Side-chain replacements in a nanobody modelled against the UPF0301 protein BT_1078

The surface that the nanobody covers on BT_1078, a bacterial UPF0301 protein, is built from several strands and neighbouring loops, with hydrophobic side chains lying near charged ones. All structures here are computed, and every effect on binding is a prediction drawn from them, not a measurement.

The target sequence is: MNIDSDIFKIQSNNVLPSRGKILISEPFLRDATFGRSVVLLIDHTEEGSMGLIINKQLPIFVNDIIKEFKYIENIPLYKGGPIATDTLFYLHTLADIPGAIPISKGLYLNGDFDEIKKYILQGNKVDRYIRFFLGYSGWESEQLSTELKENTWLVSKEENAYLMNGDTKDMWKQALEKLGSKYETWSRFPQVPTFN

The starting nanobody (VHH), of 119 residues, is: QVQLVESGGGLVQAGGSLRLSCTASGRTSSIMYSAWFRQAPGKEREFLATVFWSDGATYYMDSVKGRFTISRDKGKNTVYLQMDSLKPEDTAVYYCTATLLFNPNKQYWGQGTQVTVSS

A model of the two together, with the target as the first chain:
Amino acid sequence: MNIDSDIFKIQSNNVLPSRGKILISEPFLRDATFGRSVVLLIDHTEEGSMGLIINKQLPIFVNDIIKEFKYIENIPLYKGGPIATDTLFYLHTLADIPGAIPISKGLYLNGDFDEIKKYILQGNKVDRYIRFFLGYSGWESEQLSTELKENTWLVSKEENAYLMNGDTKDMWKQALEKLGSKYETWSRFPQVPTFN
Amino acid sequence: QVQLVESGGGLVQAGGSLRLSCTASGRTSSIMYSAWFRQAPGKEREFLATVFWSDGATYYMDSVKGRFTISRDKGKNTVYLQMDSLKPEDTAVYYCTATLLFNPNKQYWGQGTQVTVSS
């Protein structure tokens, strides 16, 4: 096999980004925050883009920051990105939450947090219905297009069942495998440690 | 840093139609989406509909779906709420909102416009 073969050539898949699509980082990205990340795009505009990393779990729970949840089964908390890391975001499938931002059919961001708390405190199931994040990921004007031209990301559309799955350890690999045999090969590359 | 002014409210007979306007000024190029809410006397504020400024995509609550239409005109920095088949239960103060791309936790509100639907 030639070491310069196409299996080692990192190329974007030329799918355009838009709200509700995901960004899948290329396998060799050496970024402590974005390495092997899956990012859900909240919006993509000429002024920039906003997204949430959906597969990077934090070592604390929502229960550690919301005291009303003290007696509730632990709710996972994720790092949505490096910006505004003291700010809570919640991705959910609850259509009747006032002010929630529709991301795609049946998928919403934020809305009236008192209604979210009420839903949870009533004993309703959280897993696969609500996911919580600290911080967000941002791209200024032209930054995401530049990163796409530099082959940093693949772009895909996934079903809500994938996005809301609380078992996130394989999300990056699964997203690559769904894109075809070339990208499935990339999912088997060993990850190198980040040094930052 | 966005100011919103609603207009187009008034008195209308049941079954009639009304179009509300919401004109934005300030940092309007940064608006991610706008929404309409309403509040009847003694009731909690009710979310109605959302429109994204980037592509015009919309979302509606079931209570108004099929009767109300939200839209935007980027050239005029204006969001509209077309209200058809109005009912006395639609009587409320109607508010428009805007949320900016890089400040998604800050929602800007207009002063509201009264809509009164008579029998």

Residues are numbered sequentially along each chain, not by an antibody scheme. At the outset, the binder's CDR1 meets target D43 and I101, its CDR2 covers target R19, D43 and P102, and its CDR3 reaches target E47, M50 and F89. Framework residue F47 rests on target P98 and G99. Every replacement is in the binder, and each step is compared with the baseline, the best design up to that point.

The first step is N105Y in CDR3, where the asparagine only grazes target T87, F89 and N110. Owing to N105Y, the complex is predicted to weaken. The variant cannot be placed reliably on the target, so its contacts are unknown, though an aromatic ring may be too bulky here. The baseline stands.

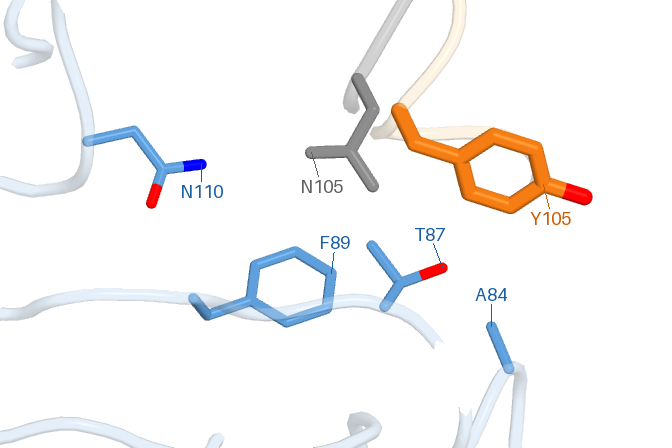
N105Y near target T87, F89 and N110, with the old side chain in gray, the new one in orange and target residues in blue. Throughout, dashed lines are the polar contacts of just the one model drawn; the text counts only contacts that most of the models share.

The next step is T50L/Y59F/P104F. In CDR2, T50 lies against target P102 and Y59 against target P102 and Y108, while P104 in CDR3 rests on target M50 and F89. Once these replacements are in the sequence, affinity is expected to be lower. No dependable binding arrangement emerges. All three add hydrophobic character, but none can be blamed individually, and the set is dropped.

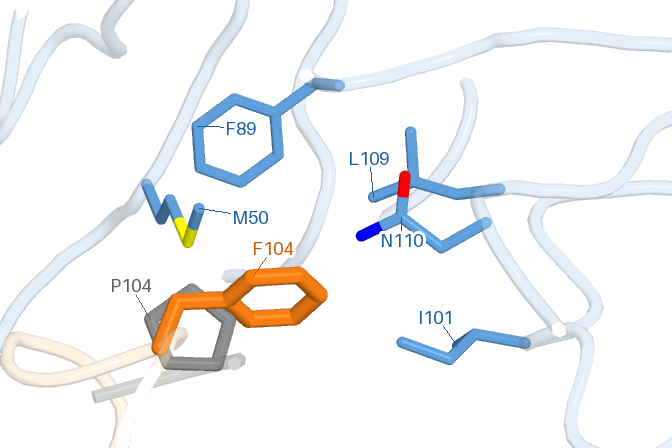
P104F with target M50, F89 and I101.

A57E alters a CDR2 alanine at the very edge of contact with target R19. Introduced into this binder, it is predicted to be a neutral change. The glutamate forms a salt bridge with target R19, which binder D55 already engages, so further charge pairing may add little. The alanine stays.

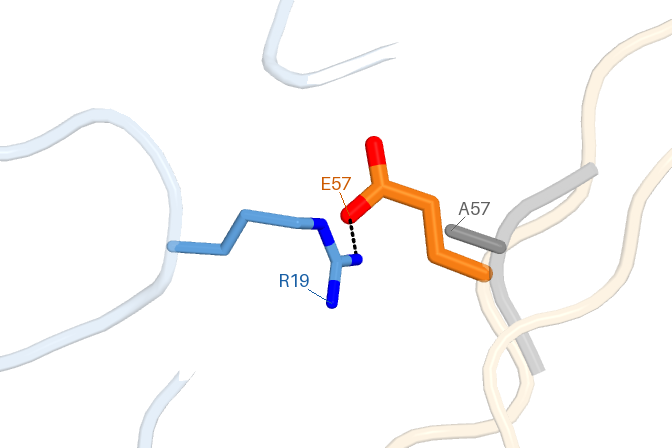
A57E beside target R19.

F52H replaces a CDR2 phenylalanine that sits among target R19, D43, I101 and P102. Owing to this replacement, the modelled complex strengthens. The histidine remains against target R19 and hydrogen-bonds both to it and to the backbone of target P102. A ring with polar nitrogens probably suits these neighbours better than a hydrocarbon ring, enough to offset the lost packing, including that of binder Y59 against target Y108. H52 enters the baseline.

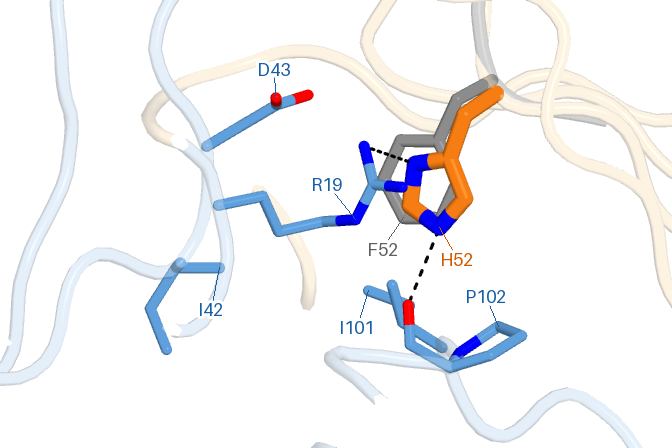
F52H among target R19, D43, I101 and P102.

S29N/S54N/P104R involves all three CDRs. S29 touches target E47, S54 hydrogen-bonds to target R19 and D43, and P104 contacts target M50, F89 and L109. With these in the sequence, predicted affinity is far lower, and the binder's position becomes uncertain. An arginine facing hydrophobic residues is a plausible cause, but so is disturbance of the serine's hydrogen bonds. None is retained.

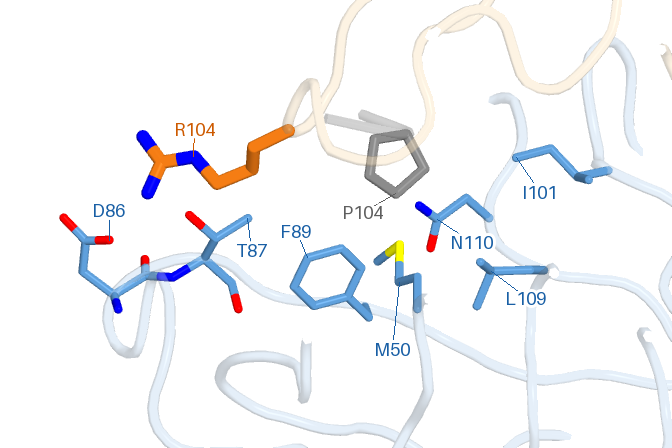
P104R near target M50, F89 and L109, with the variant laid onto the earlier design's pose.

In Y33R/D55Y/Y59W, the original residues are a CDR1 tyrosine against target I101, the aspartate paired with target R19, and a tyrosine now brushing target A95, P102 and Y108. Introduced together, the replacements are a large predicted setback, leaving no trustworthy model of the complex. They put a charge by a hydrophobic residue, remove the acid from a salt bridge and enlarge a ring, any of which could be costly. The baseline is unchanged.

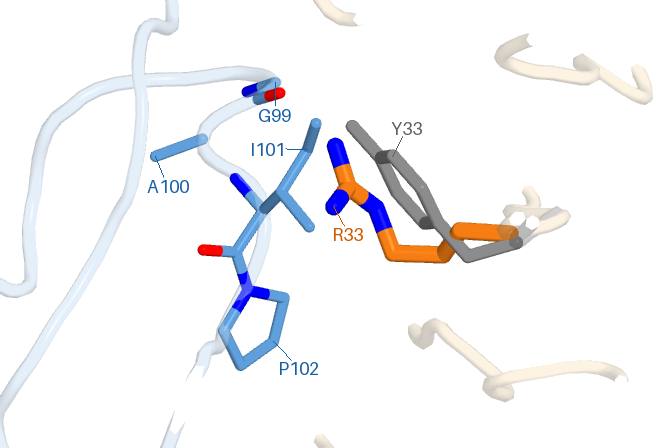
Y33R near target G99, I101 and P102, with the variant superposed on the earlier design's pose.

The following step makes Y33R alone, at the tyrosine lying against target I101. Owing to Y33R, the complex is predicted to weaken greatly, again without a reliable placement. This replacement is thus sufficient for a large loss, perhaps because the isoleucine offers nothing to compensate a partly buried charge. It is discarded, and the separate effects of D55Y and Y59W remain unknown.

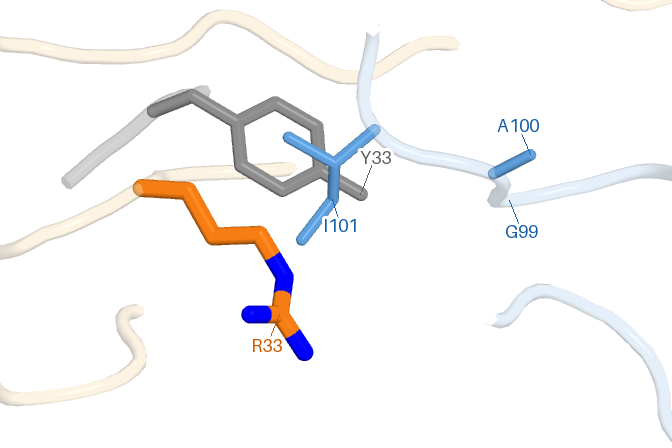
Y33R beside target G99, A100 and I101.

Y33Q/P104V changes the same tyrosine, still against target I101, and the proline that meets target M50, F89 and L109. Once both are in the sequence, affinity is expected to be higher. Q33 keeps the contact with target I101, showing that it needs no aromatic ring. V104 holds target M50 and F89 and trades L109 for I101, a setting that plausibly suits a small aliphatic group. This step cannot apportion the gain, and both are carried forward.

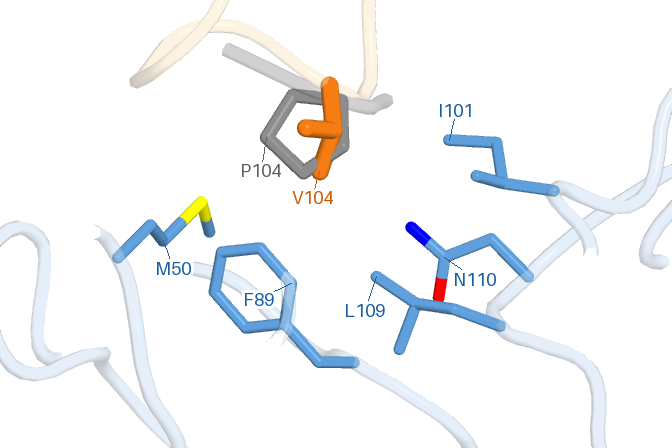
P104V with target M50, F89, I101 and L109.

Q33V then replaces the glutamine that touches target I101. In this binder it is a predicted improvement. The valine has the same partner, so the likely difference is one of character: a compact hydrocarbon matches an isoleucine better than a flexible amide does. V33 joins the baseline.

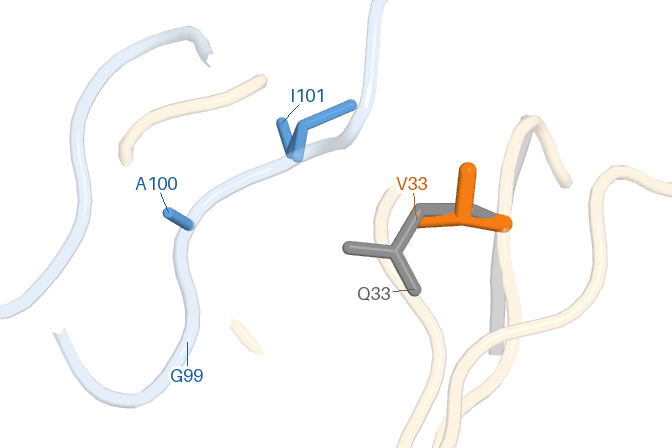
Q33V beside target G99, A100 and I101.

V104P restores proline where valine contacts target M50, F89 and I101. With this replacement, the modelled complex holds about as well as before. Proline keeps target M50 and F89, while both it and binder M32 lack the baseline's contact with target I101. Either small nonpolar residue apparently serves, which suggests that the gain from Y33Q/P104V came mainly from position 33. V104 remains.

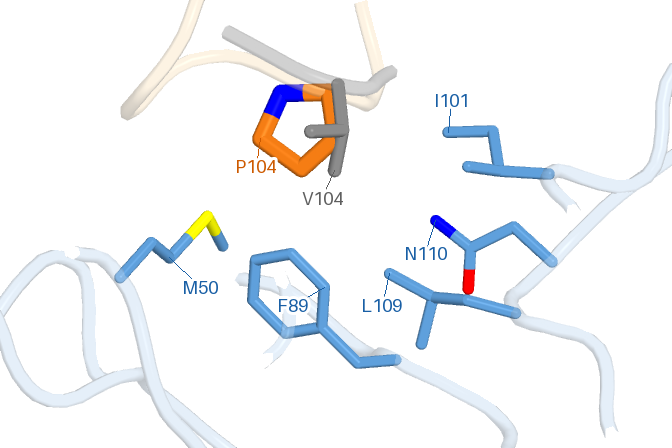
V104P with target M50, F89 and I101.

N105L replaces an asparagine that, in the current baseline, hydrogen-bonds to target N110. Once it is in the sequence, predicted affinity is lower. Leucine settles against target T87 but cannot make that bond. Taken with N105Y, this suggests that a small polar side chain fits better than a larger, more hydrophobic one, and N105 is kept.

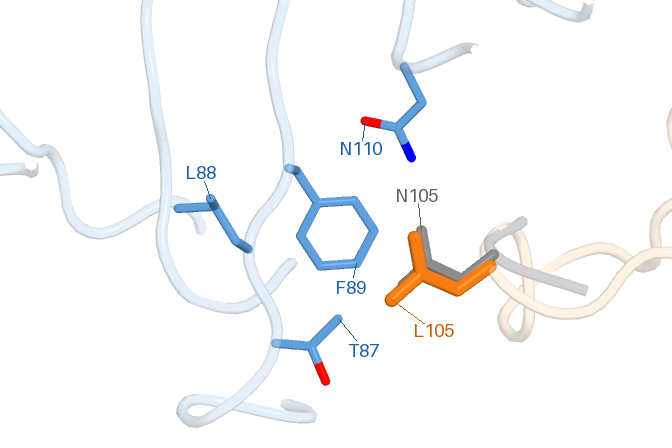
N105L near target T87, F89 and N110.

M32L concerns a CDR1 methionine lying against target D43 and I101. Introduced here, it is expected to improve binding. Leucine keeps the same partners, while binder L101 in CDR3 shifts its contact from target G48 to target M50. That shift or leucine's lower flexibility may help, although the contacts do not settle the cause. L32 is adopted.

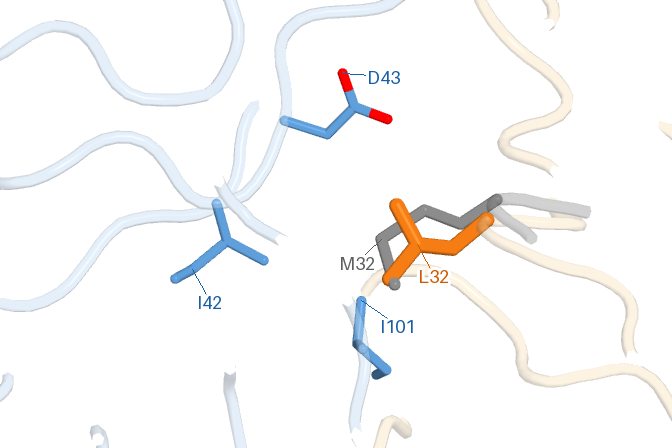
M32L with target I42, D43 and I101.

V33R/V104I replaces the valine against target I101 and the valine among target M50, F89 and I101. Owing to the pair, the predicted complex weakens sharply, and no credible arrangement is found. Arginine at position 33 is the likelier cause, given its earlier effect alone, so little can be concluded about I104. Both valines stay.

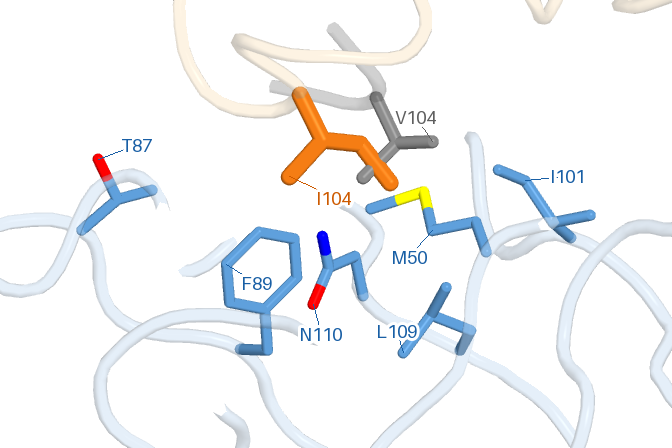
V104I with target M50, F89 and I101.

A57E is next made in the present baseline, where the alanine again has only marginal contact with target R19. With it in the sequence, affinity is expected to be essentially unchanged. The salt bridge to target R19 reappears, and binder framework residue M61 comes against target D96. As before, a new ion pair brings no clear benefit, possibly because it lies at the solvated rim. It is not adopted.

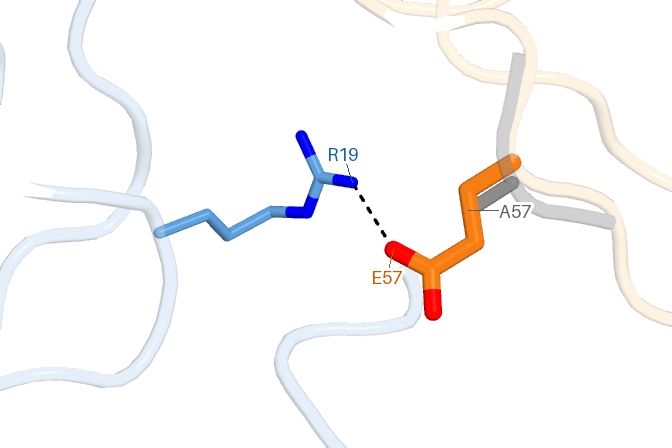
A57E next to target R19.

F102I replaces a CDR3 phenylalanine that spreads across target G48, S49, M50 and Y136. Introduced into the baseline, it is a large setback for predicted binding. The isoleucine retains only a glancing contact with target Y136. Hydrophobicity alone seems insufficient, and a broad, flat ring is probably needed to cover this stretch of strand. F102 is retained.

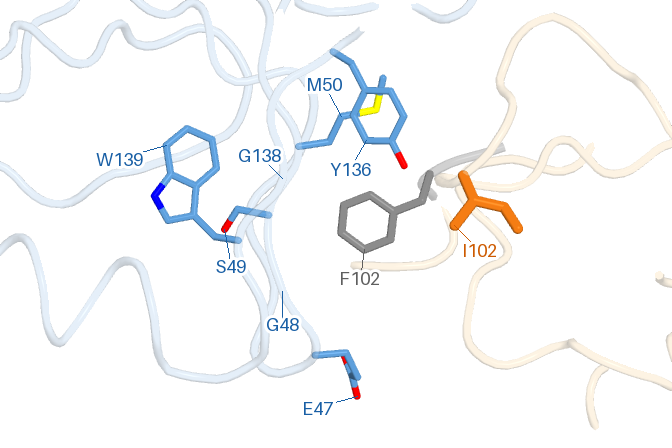
F102I with target G48, S49, M50 and Y136.

V33D/D55T alters the valine against target I101 and the aspartate that forms a salt bridge with target R19. Owing to these replacements, the complex is predicted to weaken greatly, and its geometry cannot be established. Either a charge beside the isoleucine or the loss of the ion pair could account for this. The baseline keeps V33 and D55.

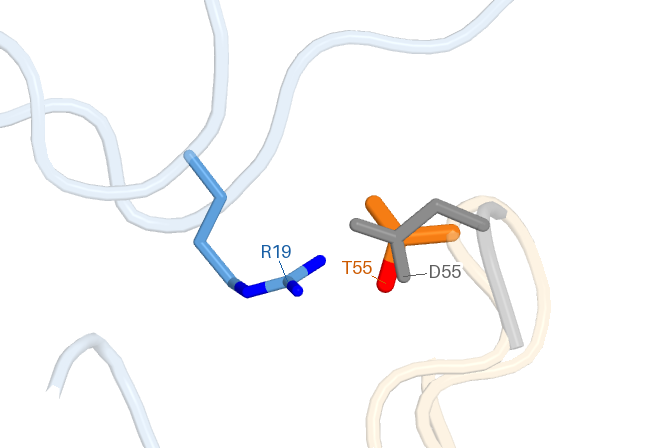
D55T beside target R19, with the variant laid onto the earlier design's pose.

In S29R/S54T/Q107M, the first serine touches target E47, the second hydrogen-bonds to target R19 and D43, and the CDR3 glutamine just reaches target G99. Once all three are in the sequence, predicted affinity is higher. R29 lies against target E47 without a salt bridge, T54 keeps the bond to target D43 but not to R19, and M107 remains peripheral. Binder M61 meets target D96, as it did with A57E to no clear effect. The contacts do not explain the gain or single out a replacement, and all three pass into the baseline.

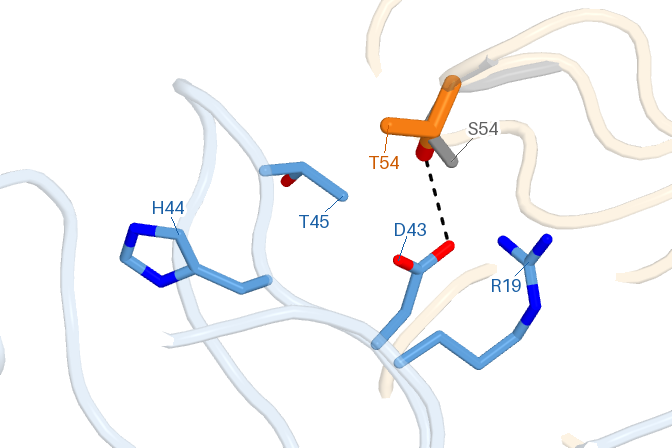
S54T near target R19, D43 and H44.

D55E lengthens the acidic side chain paired with target R19. Introduced into this binder, it is a predicted setback. The salt bridge survives, and binder R29 gains one with target E47, but binder Y59 loses its hydrogen bond to the backbone of target A95 and its contact with target Y108. The extra methylene may displace CDR2 enough to outweigh the new pairing. D55 stays.

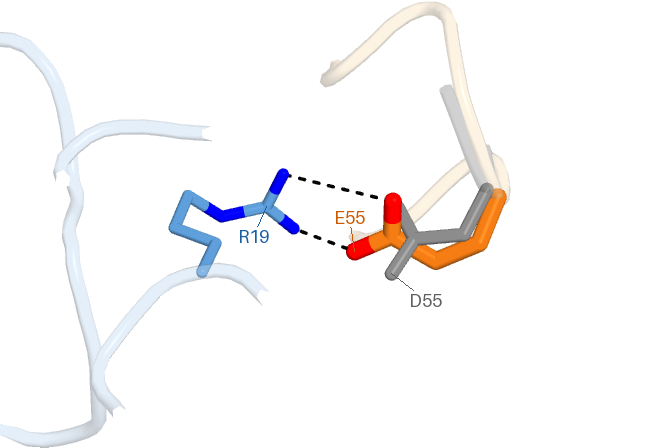
D55E beside target R19.

The best design overall is therefore the baseline carrying S29R/M32L/Y33V/F52H/S54T/P104V/Q107M. It is predicted to bind far better than the starting nanobody, and its interface is modelled with confidence.

Its sequence is: QVQLVESGGGLVQAGGSLRLSCTASGRTRSILVSAWFRQAPGKEREFLATVHWTDGATYYMDSVKGRFTISRDKGKNTVYLQMDSLKPEDTAVYYCTATLLFNVNKMYWGQGTQVTVSS

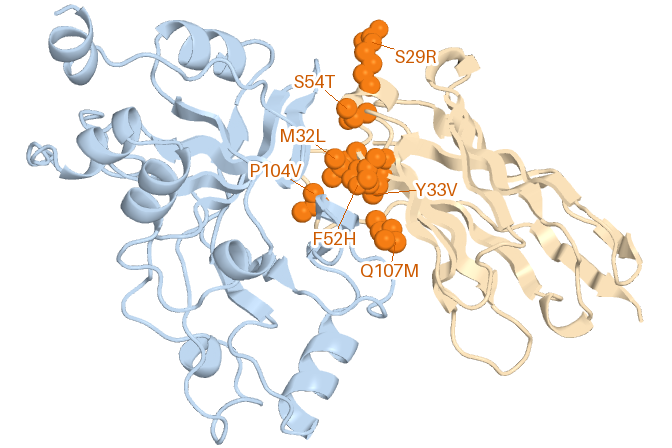
The whole final complex, with the target in pale blue, the binder in pale orange and the side chains that differ from the start as orange spheres.

Around target I101, M50 and F89, the predictions favor compact nonpolar binder residues: leucine at 32, valine at 33, and valine or proline at 104. Across target G48, S49, M50 and Y136, they favor the aromatic ring of binder F102, whose backbone also hydrogen-bonds to target Y136. Around target R19 and D43, they favor polar groups of suitable reach: histidine at binder position 52, a hydroxyl at 54 and aspartate at 55. Binder N105 supplies a hydrogen bond to target N110, while binder F47, T50 and Y59 cover the target's surface around P98, P102 and Y108, though these three are not tested singly.

The predictions argue against arginine, and possibly any charge, at binder position 33, against exchanging the ring at 102 for a branched aliphatic group, against larger hydrophobic residues at 105, and against lengthening the acid at 55. An added salt bridge is not in itself a predicted gain on this surface, where the size and polarity of each side chain appear to matter more.